Student: The target is an RNA-binding protein from Thermanaerovibrio, possibly just one domain of it: MGGLGEDVFVPGRLVWVKRGACAGRWCVVLGRDLDGRVLVADGDCRSVLRPKRKNPKHLQPSSVVIEEVARLVSGGGSLNDGRIVSLISTRVGTLGV

The starting binder is an antibody Fv: VH: QVQLQQPGADLVRPGVSVKLSCKASGYHFIVGFMNWVKQRPGQGLEWIGMILPASGQNRLSQKFKDKATLTVDKSSSTAYMQLSSPTSEDSAVYYCARMSLRSFYLDYWGQGTLVTVSA VL: DIVLTQSPASLTVSLGQRATISCRASKSLYYRRNNYLEWYQQKPGQPPKLLIYRASNLESGIPARFSGSGSRTDFTLTINPVEADDVATYYCQQFYTTLLTFGGGTKLEIK

Computed backbone of the complex, before any changes:
């Protein structure tokens, strides 16, 4: 798993889904699996309890990392779908619109 | 607070498969690797393997490919390791340890289960 | 598999002195400005505890007298000054590949 720590698809990264399941939606990255697939959820199309494994080429990363997600993945606490929906909505609103 | 709960001991008959448990609390269980580590008395640490509960994806060290099976129960946040056909060589302490999907090191450890296989 | 060779197997030092423990990897652990090697401390009857991650980063709550150094294949854990609480076995560990391995351990004793 060398090199995973220098990846743009870090936990908390806000991403646009270009193709496949959940295409046309903003999702948050929860991490990468052993095959390098990116685990994503938005709390709606995909629950944080059942994230989708996406090919990274089907994702467009943004400059935003949602810090609450990053902390929960690396530390303690839990994520829920309602909170994720709210966090994504808030941060999408800040992406230059 | 992250906690990994393991039973303190398990007495096992040779040849009778045993399933060790590791109940996680205090974090989002499905998005962290659960690792298993063997330590025989007075010996070093041996990595057995790891499992990602989110997908069931796992890896086993070559030494344990035919000995250990890793599973999870997502609803109870519990990881399991089954030892097949136990022998005296399997008598050891078995630890579970968490690896977050951000940090990729073993930051939280269970207290270990002492498995004794009576000859 | 990546083999980690620790030396010495055991080490005896006086209180207040420096202890140095070596770990050599059979392949480089370096990728994109990081070395994927960890150091753990294990006291008798306890699970291992993380001390150092990615070769040189001190884990939260670990005293500053512990430090890690090295790169690629040669790594060092330094304890300076050694205190009585440091009696333990120390392990290096790599996760450069998805097949995690540990070093053989170094037992630290106080004379």
């Amino acid at each position: 798993m060398g090199g995973l720590g220098e990846d743009v698809f870090v936990p908390g990264r806000l991403v646009w889904v270009k193709r496949g399941a959940c295409a046309g939606r903003w999702c948050v990255v929860l991490g990468r699996d052993l095959d390098g697939r990116v685990l994503v959820a938005d709390g709606d199309c995909r629950s944080v309890l059942r994230p989708k494994r996406k090919n990274p080429k089907h994702l467009q990363p943004s400059s935003v990392v949602i810090e609450e997600v990053a902390r929960l993945v690396s530390g303690g606490g839990s994520l829920n779908d309602g909170r994720i929906v709210s966090l994504i909505s808030t941060r999408v609103g800040t992406l230059g619109v | 607070q992250v906690q990994l709960q393991q039973p303190g001991a398990d007495l096992v008959r040779p040849g009778v498969s045993v399933k060790l448990s590791c109940k996680a609390s205090g974090y989002h269980f499905i998005v962290g690797f659960m690792n298993w580590v063997k330590q025989r008395p007075g010996q070093g640490l041996e990595w057995i393997g790891m499992i990602l509960p989110a997908s069931g994806q796992n890896r086993l060290s070559q030494k344990f490919k035919d000995k250990a099976t890793l599973t999870v129960d997502k609803s109870s946040s519990t990881a399991y390791m089954q030892l097949s056909s136990p022998t005296s060589e399997d008598s050891a302490v078995y630890y579970c340890a968490r690896m977050s999907l951000r940090s990729f090191y073993l930051d939280y450890w269970g207290q270990g289960t002492l498995v004794t296989v009576s000859a | 598999d990546i083999v980690l060779t620790q030396s010495p197997a055991s080490l005896t030092v006086s209180l207040g002195q420096r202890a140095t423990i070596s770990c050599r990897a059979s392949k480089s652990l370096y990728y994109r400005r990081n070395n994927y090697l960890e150091w753990y401390q294990q006291k008798p009857g306890q699970p291992p505890k993380l001390l150092i991650y990615r070769a040189s980063n001190l884990e939260s709550g670990i005293p500053a007298r512990f430090s890690g150094s090295g790169s690629r294949t040669d790594f060092t854990l330094t304890i300076n000054p050694v205190e009585a609480d440091d009696v333990a076995t120390y392990y290096c560990q790599q996760f450069y590949t998805t097949l995690l391995t540990f070093g053989g351990g170094t037992k630290l004793e106080i004379k």

Where do they meet?

Tutor: The structures and binding outcomes here all come from computation, not measurement. With each chain numbered sequentially, heavy-chain CDR-H1 lies on a hydrophobic patch around target Leu30, Val48 and Leu49. CDR-H2 covers target Leu34 and its acidic neighbours Asp33 and Asp35, while CDR-H3 reaches a helix at target Ser74. The light chain mainly meets the target's glycine-rich N-terminus.

Student: What does heavy-chain Leu101Arg do in CDR-H3?

Tutor: It is predicted to leave binding about the same. Both residues rest against target Gly31, and arginine adds a hydrogen bond to the backbone of target Arg32. A lost backbone bond between heavy-chain His28 and target Gly77 may offset that. Leucine stays.

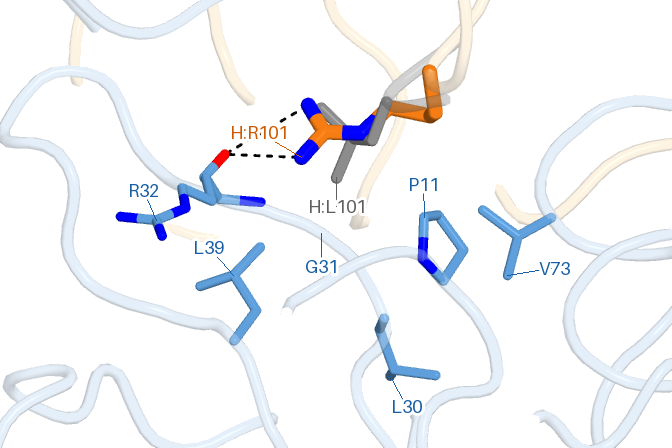
Heavy-chain Leu101Arg, with the old side chain gray, the new one orange, and target residues, including Gly31 and Arg32, blue. In every panel, a dashed line is a polar contact in that particular model; the text counts only contacts that most of the models share.

Student: And heavy-chain Arg59Trp, in CDR-H2?

Tutor: That is predicted to impair binding severely, so arginine remains. It contacts target Leu34 and forms a salt bridge with target Asp35, which bulky, neutral tryptophan cannot do. The variant has no reliably modelled pose, so that explanation is tentative.

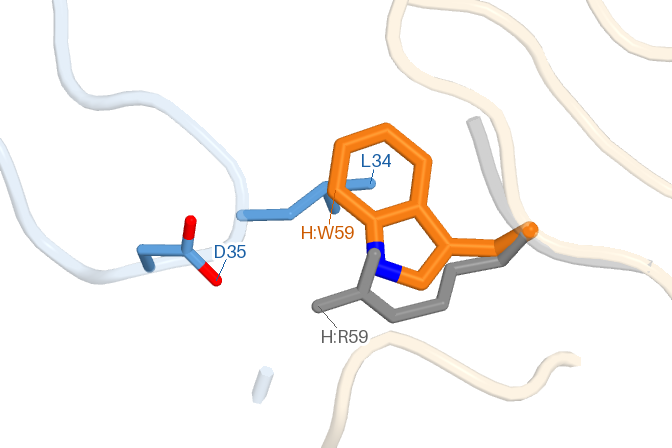
Heavy-chain Arg59Trp, overlaid on the earlier design's pose, beside target Leu34 and Asp35.

Student: What about heavy-chain Ser103Asn, in CDR-H3?

Tutor: This replacement is predicted to improve binding and gives the best design so far. Both polar side chains only graze target Ser74, so the contacts don't explain the gain.

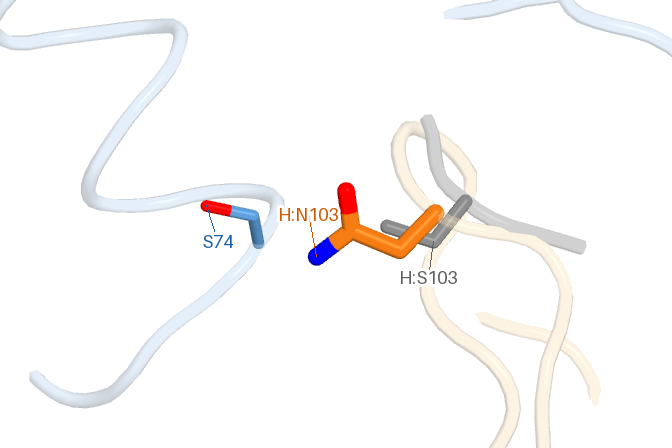
Heavy-chain Ser103Asn beside target Ser74.

Student: How does heavy-chain Arg98Lys, in the same loop, fare on top of that?

Tutor: Binding is predicted to improve, and lysine is carried forward. Arginine hydrogen-bonds to the backbone of target Ser74 and Gly75, whereas lysine hardly reaches Ser74. Some other contacts go too, but heavy-chain His28 gains packing and a backbone hydrogen bond with target Val73, and heavy-chain Val31 reaches target Leu39. Releasing arginine's hold may let CDR-H1 settle better on the hydrophobic patch.

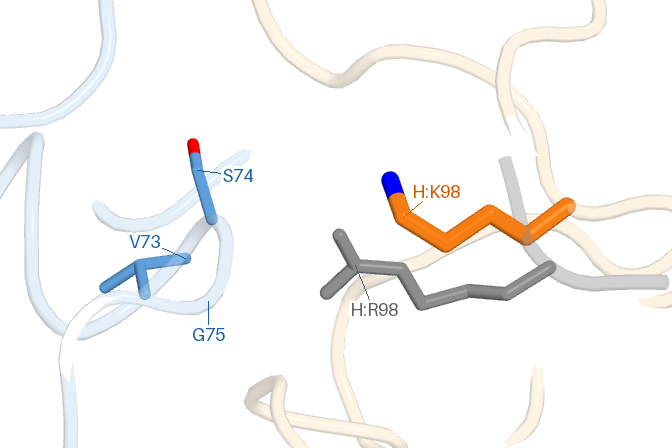
Heavy-chain Arg98Lys with target Val73, Ser74 and Gly75.

Student: What happens with light-chain Tyr36Trp, in CDR-L1?

Tutor: Predicted binding hardly changes, so tyrosine stays. It skims target Gly2, Gly5 and Glu6, while the larger tryptophan presses against the latter two. Meanwhile heavy-chain Arg102 loses contact with target Val10, perhaps cancelling any benefit.

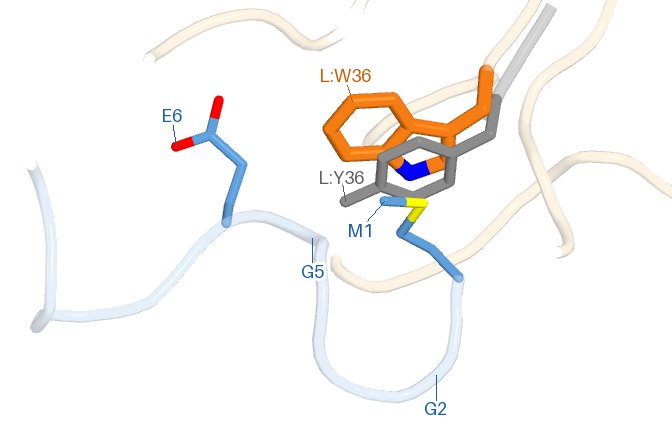
Light-chain Tyr36Trp near target Gly2, Gly5 and Glu6.

Student: And heavy-chain Gln57Thr, in CDR-H2?

Tutor: This step is predicted to be roughly neutral and isn't kept. Glutamine lies against target Asp33 and Leu34, hydrogen-bonding to the Leu34 backbone and to target Asp35. The shorter threonine keeps the packing and bonds to Asp33 instead, as heavy-chain Ser55 now does too. One polar arrangement seems to substitute for another.

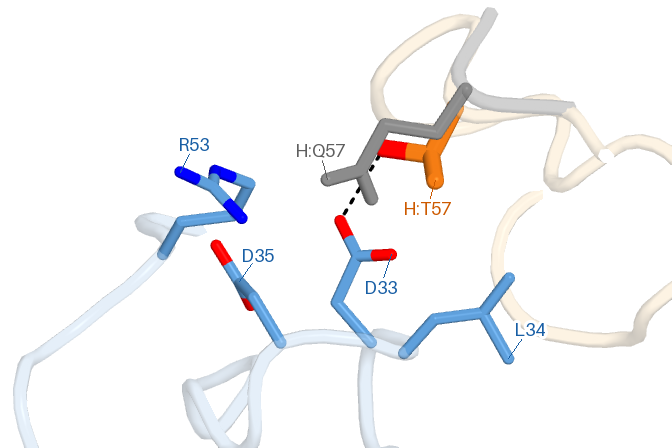
Heavy-chain Gln57Thr with target Asp33, Leu34 and Asp35.

Student: What does heavy-chain Gly26Tyr do in CDR-H1?

Tutor: It is predicted to impair binding greatly. Glycine brushes target Ser74 through Gly76, and tyrosine merely brushes Gly76. Although heavy-chain Tyr27 gains contact with target Leu79, heavy-chain His28 loses its hold on target Val48 and its backbone bond to target Val73. The added bulk probably displaces the loop, and glycine stays.

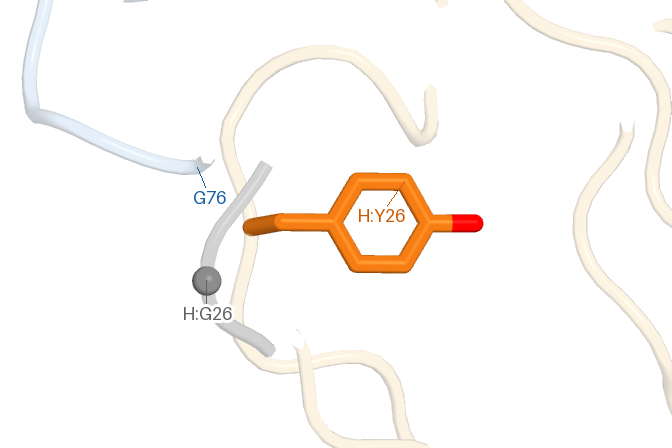
Heavy-chain Gly26Tyr beside target Gly76.

Student: Back in CDR-H2, what about heavy-chain Gln57Ile?

Tutor: Isoleucine is predicted to impair binding sharply and is dropped. It still contacts target Asp33 and Leu34, but glutamine's hydrogen bonds vanish. Threonine is similarly branched, and both variants gain the bond from heavy-chain Ser55 to Asp33, so the likely difference is that this acidic loop needs a hydrogen-bonding side chain here.

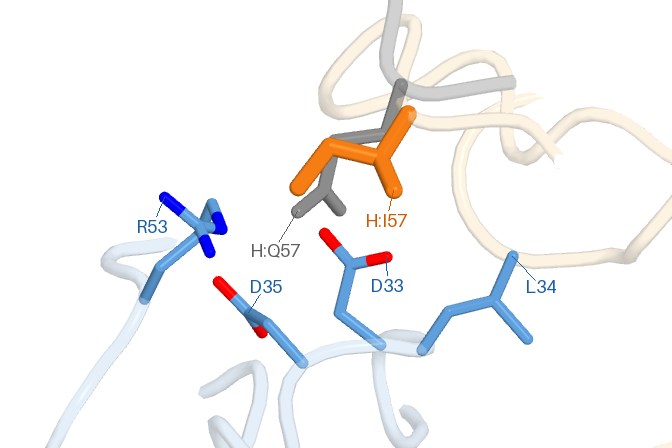
Heavy-chain Gln57Ile with target Asp33, Leu34 and Asp35.

Student: How does light-chain Tyr96Asn fare in CDR-L3?

Tutor: Little change in binding is predicted, and tyrosine remains. Its backbone hydrogen bond to target Gly2 disappears, and asparagine finds no lasting contact. Light-chain Tyr31 and Tyr36 may compensate: both reach target Leu4, and Tyr36 bonds to the backbone of target Gly5.

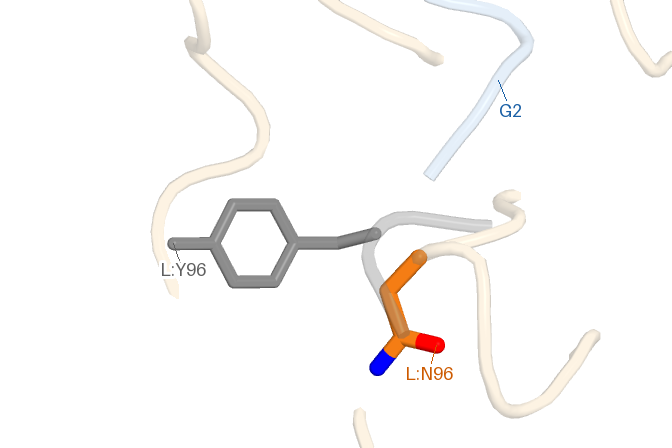
Light-chain Tyr96Asn beside target Gly2.

Student: And light-chain Tyr31Lys, in CDR-L1?

Tutor: Lysine is predicted to improve binding and joins the best design so far. Tyrosine rests on target Gly2, while the flexible, positively charged lysine only grazes target Met1 and Gly2. Those contacts leave the gain unexplained.

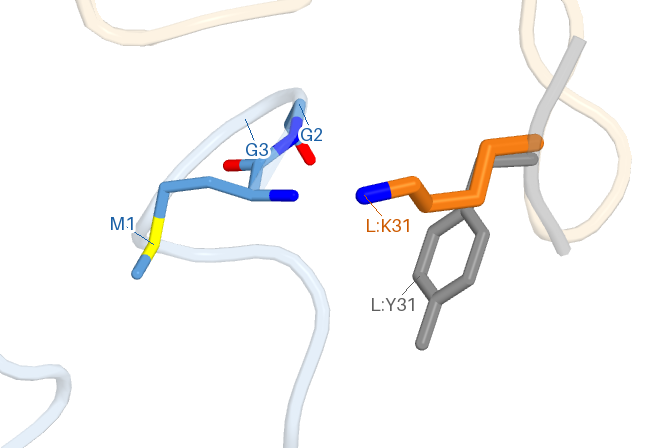
Light-chain Tyr31Lys near target Met1, Gly2 and Gly3.

Student: What about its neighbour, light-chain Arg32Asn?

Tutor: Predicted binding stays level, so arginine is retained. Either residue makes only glancing contact with target Glu6, suggesting that the charge matters little. A new backbone bond between light-chain Tyr96 and target Gly3 brings no evident advantage.

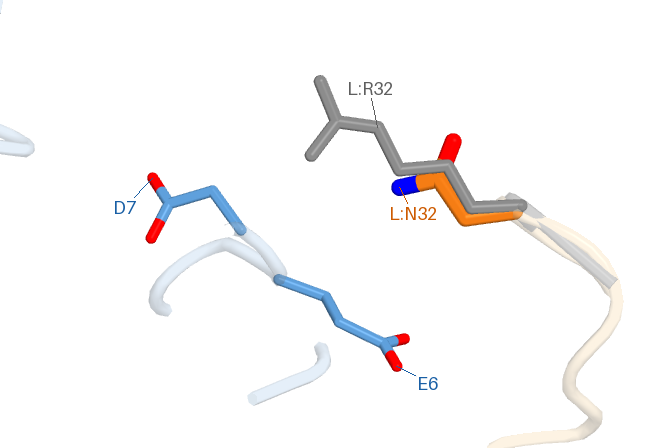
Light-chain Arg32Asn near target Glu6 and Asp7.

Student: What happens with the reversal, heavy-chain Lys98Arg?

Tutor: It is predicted to impair binding, so lysine stays. Arginine regains its bonds to the backbone of target Ser74 and Gly75. CDR-H1 bonds to target Gly77 again but gives up target Val73 and Leu39. This supports the idea that the loop's seating matters more than arginine's own hydrogen bonds.

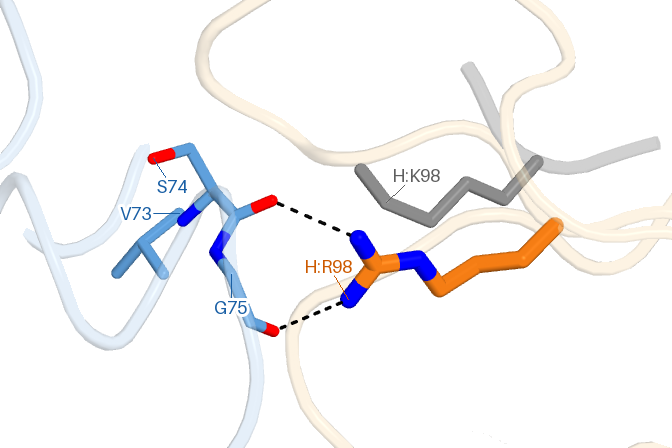
Heavy-chain Lys98Arg with target Val73, Ser74 and Gly75.

Student: How does light-chain Tyr36Trp fare with Lys31 now in its loop?

Tutor: Again binding is predicted to be essentially unchanged, and tyrosine is kept. Here tyrosine contacts target Gly2 and Glu6 and hydrogen-bonds to Glu6, while tryptophan keeps only the Gly2 contact. Either aromatic residue appears acceptable.

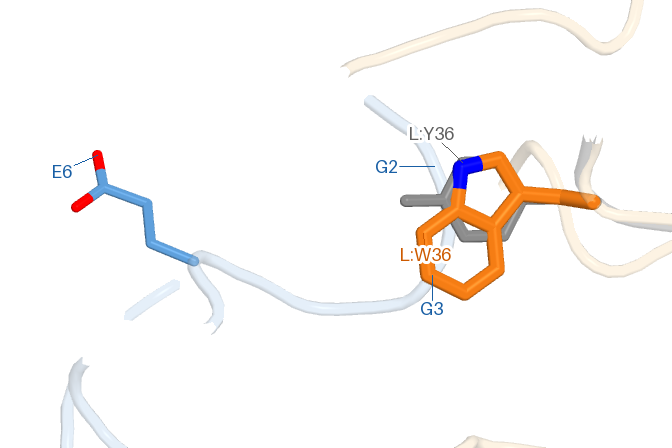
Light-chain Tyr36Trp near target Gly2, Gly3 and Glu6.

Student: And heavy-chain His28Ile, in CDR-H1?

Tutor: This replacement is predicted to impair binding and is set aside. Isoleucine preserves the packing and backbone bond with target Val73, but loses histidine's contact with target Val48 and the hydrogen bond to its backbone. Even a hydrophobic patch offers polar backbone groups, which histidine's ring seems suited to use.

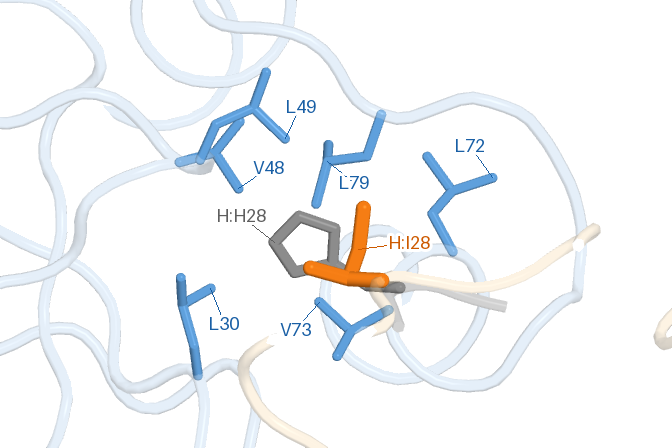
Heavy-chain His28Ile among target Val48, Leu49, Val73 and Leu79.

Student: What does heavy-chain Val31Leu do in that loop?

Tutor: It is predicted to impair binding heavily, so valine stays. Valine fits against target Leu30 and Leu39, whereas leucine keeps only Leu30. Heavy-chain His28 shifts toward target Ser78 and Leu79, losing target Val48 and its backbone bond to target Val73. The longer side chain probably pushes the loop out of place.

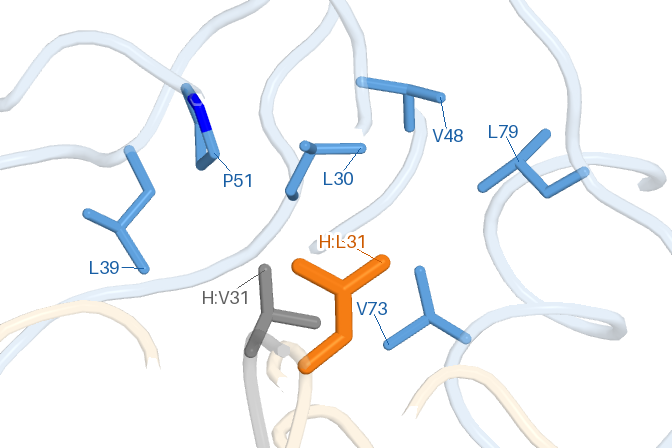
Heavy-chain Val31Leu among target Leu30, Leu39, Val48 and Val73.

Student: Which design is best overall?

Tutor: The one combining heavy-chain Ser103Asn and Arg98Lys with light-chain Tyr31Lys. It has a confidently modelled interface and is predicted to bind far better than the start: VH: QVQLQQPGADLVRPGVSVKLSCKASGYHFIVGFMNWVKQRPGQGLEWIGMILPASGQNRLSQKFKDKATLTVDKSSSTAYMQLSSPTSEDSAVYYCAKMSLRNFYLDYWGQGTLVTVSA VL: DIVLTQSPASLTVSLGQRATISCRASKSLYKRRNNYLEWYQQKPGQPPKLLIYRASNLESGIPARFSGSGSRTDFTLTINPVEADDVATYYCQQFYTTLLTFGGGTKLEIK

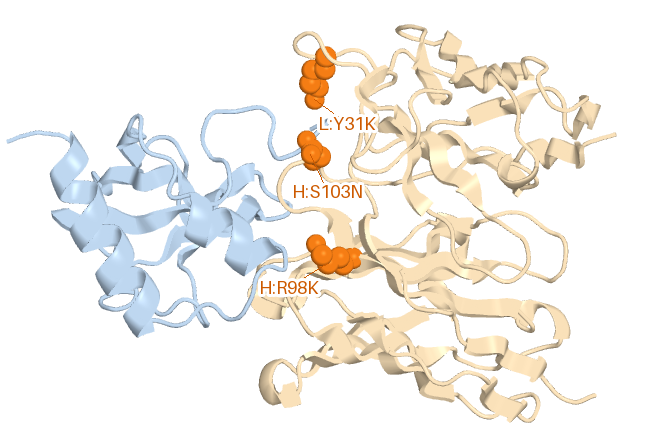
The whole final complex, with the target pale blue, the binder pale orange and the changed side chains as orange spheres.

Student: So what does this target want from a binder?

Tutor: The predictions favor a closely seated heavy-chain CDR-H1: tiny Gly26, hydrogen-bonding His28 against target Val48 and Val73, and compact, hydrophobic Val31 against target Leu30 and Leu39. Lysine at heavy-chain 98 seems to permit that seating. The acidic loop around target Leu34 prefers a hydrogen-bonding residue, glutamine or threonine, at heavy-chain 57. Heavy-chain Asn103 and light-chain Lys31 are favored for unclear reasons, while light-chain 32, 36 and 96 tolerate the replacements tried.

On the heavy chain, the predictions argue against extra bulk at 26 or 31, isoleucine at 28 or 57, tryptophan at 59 and arginine at 98.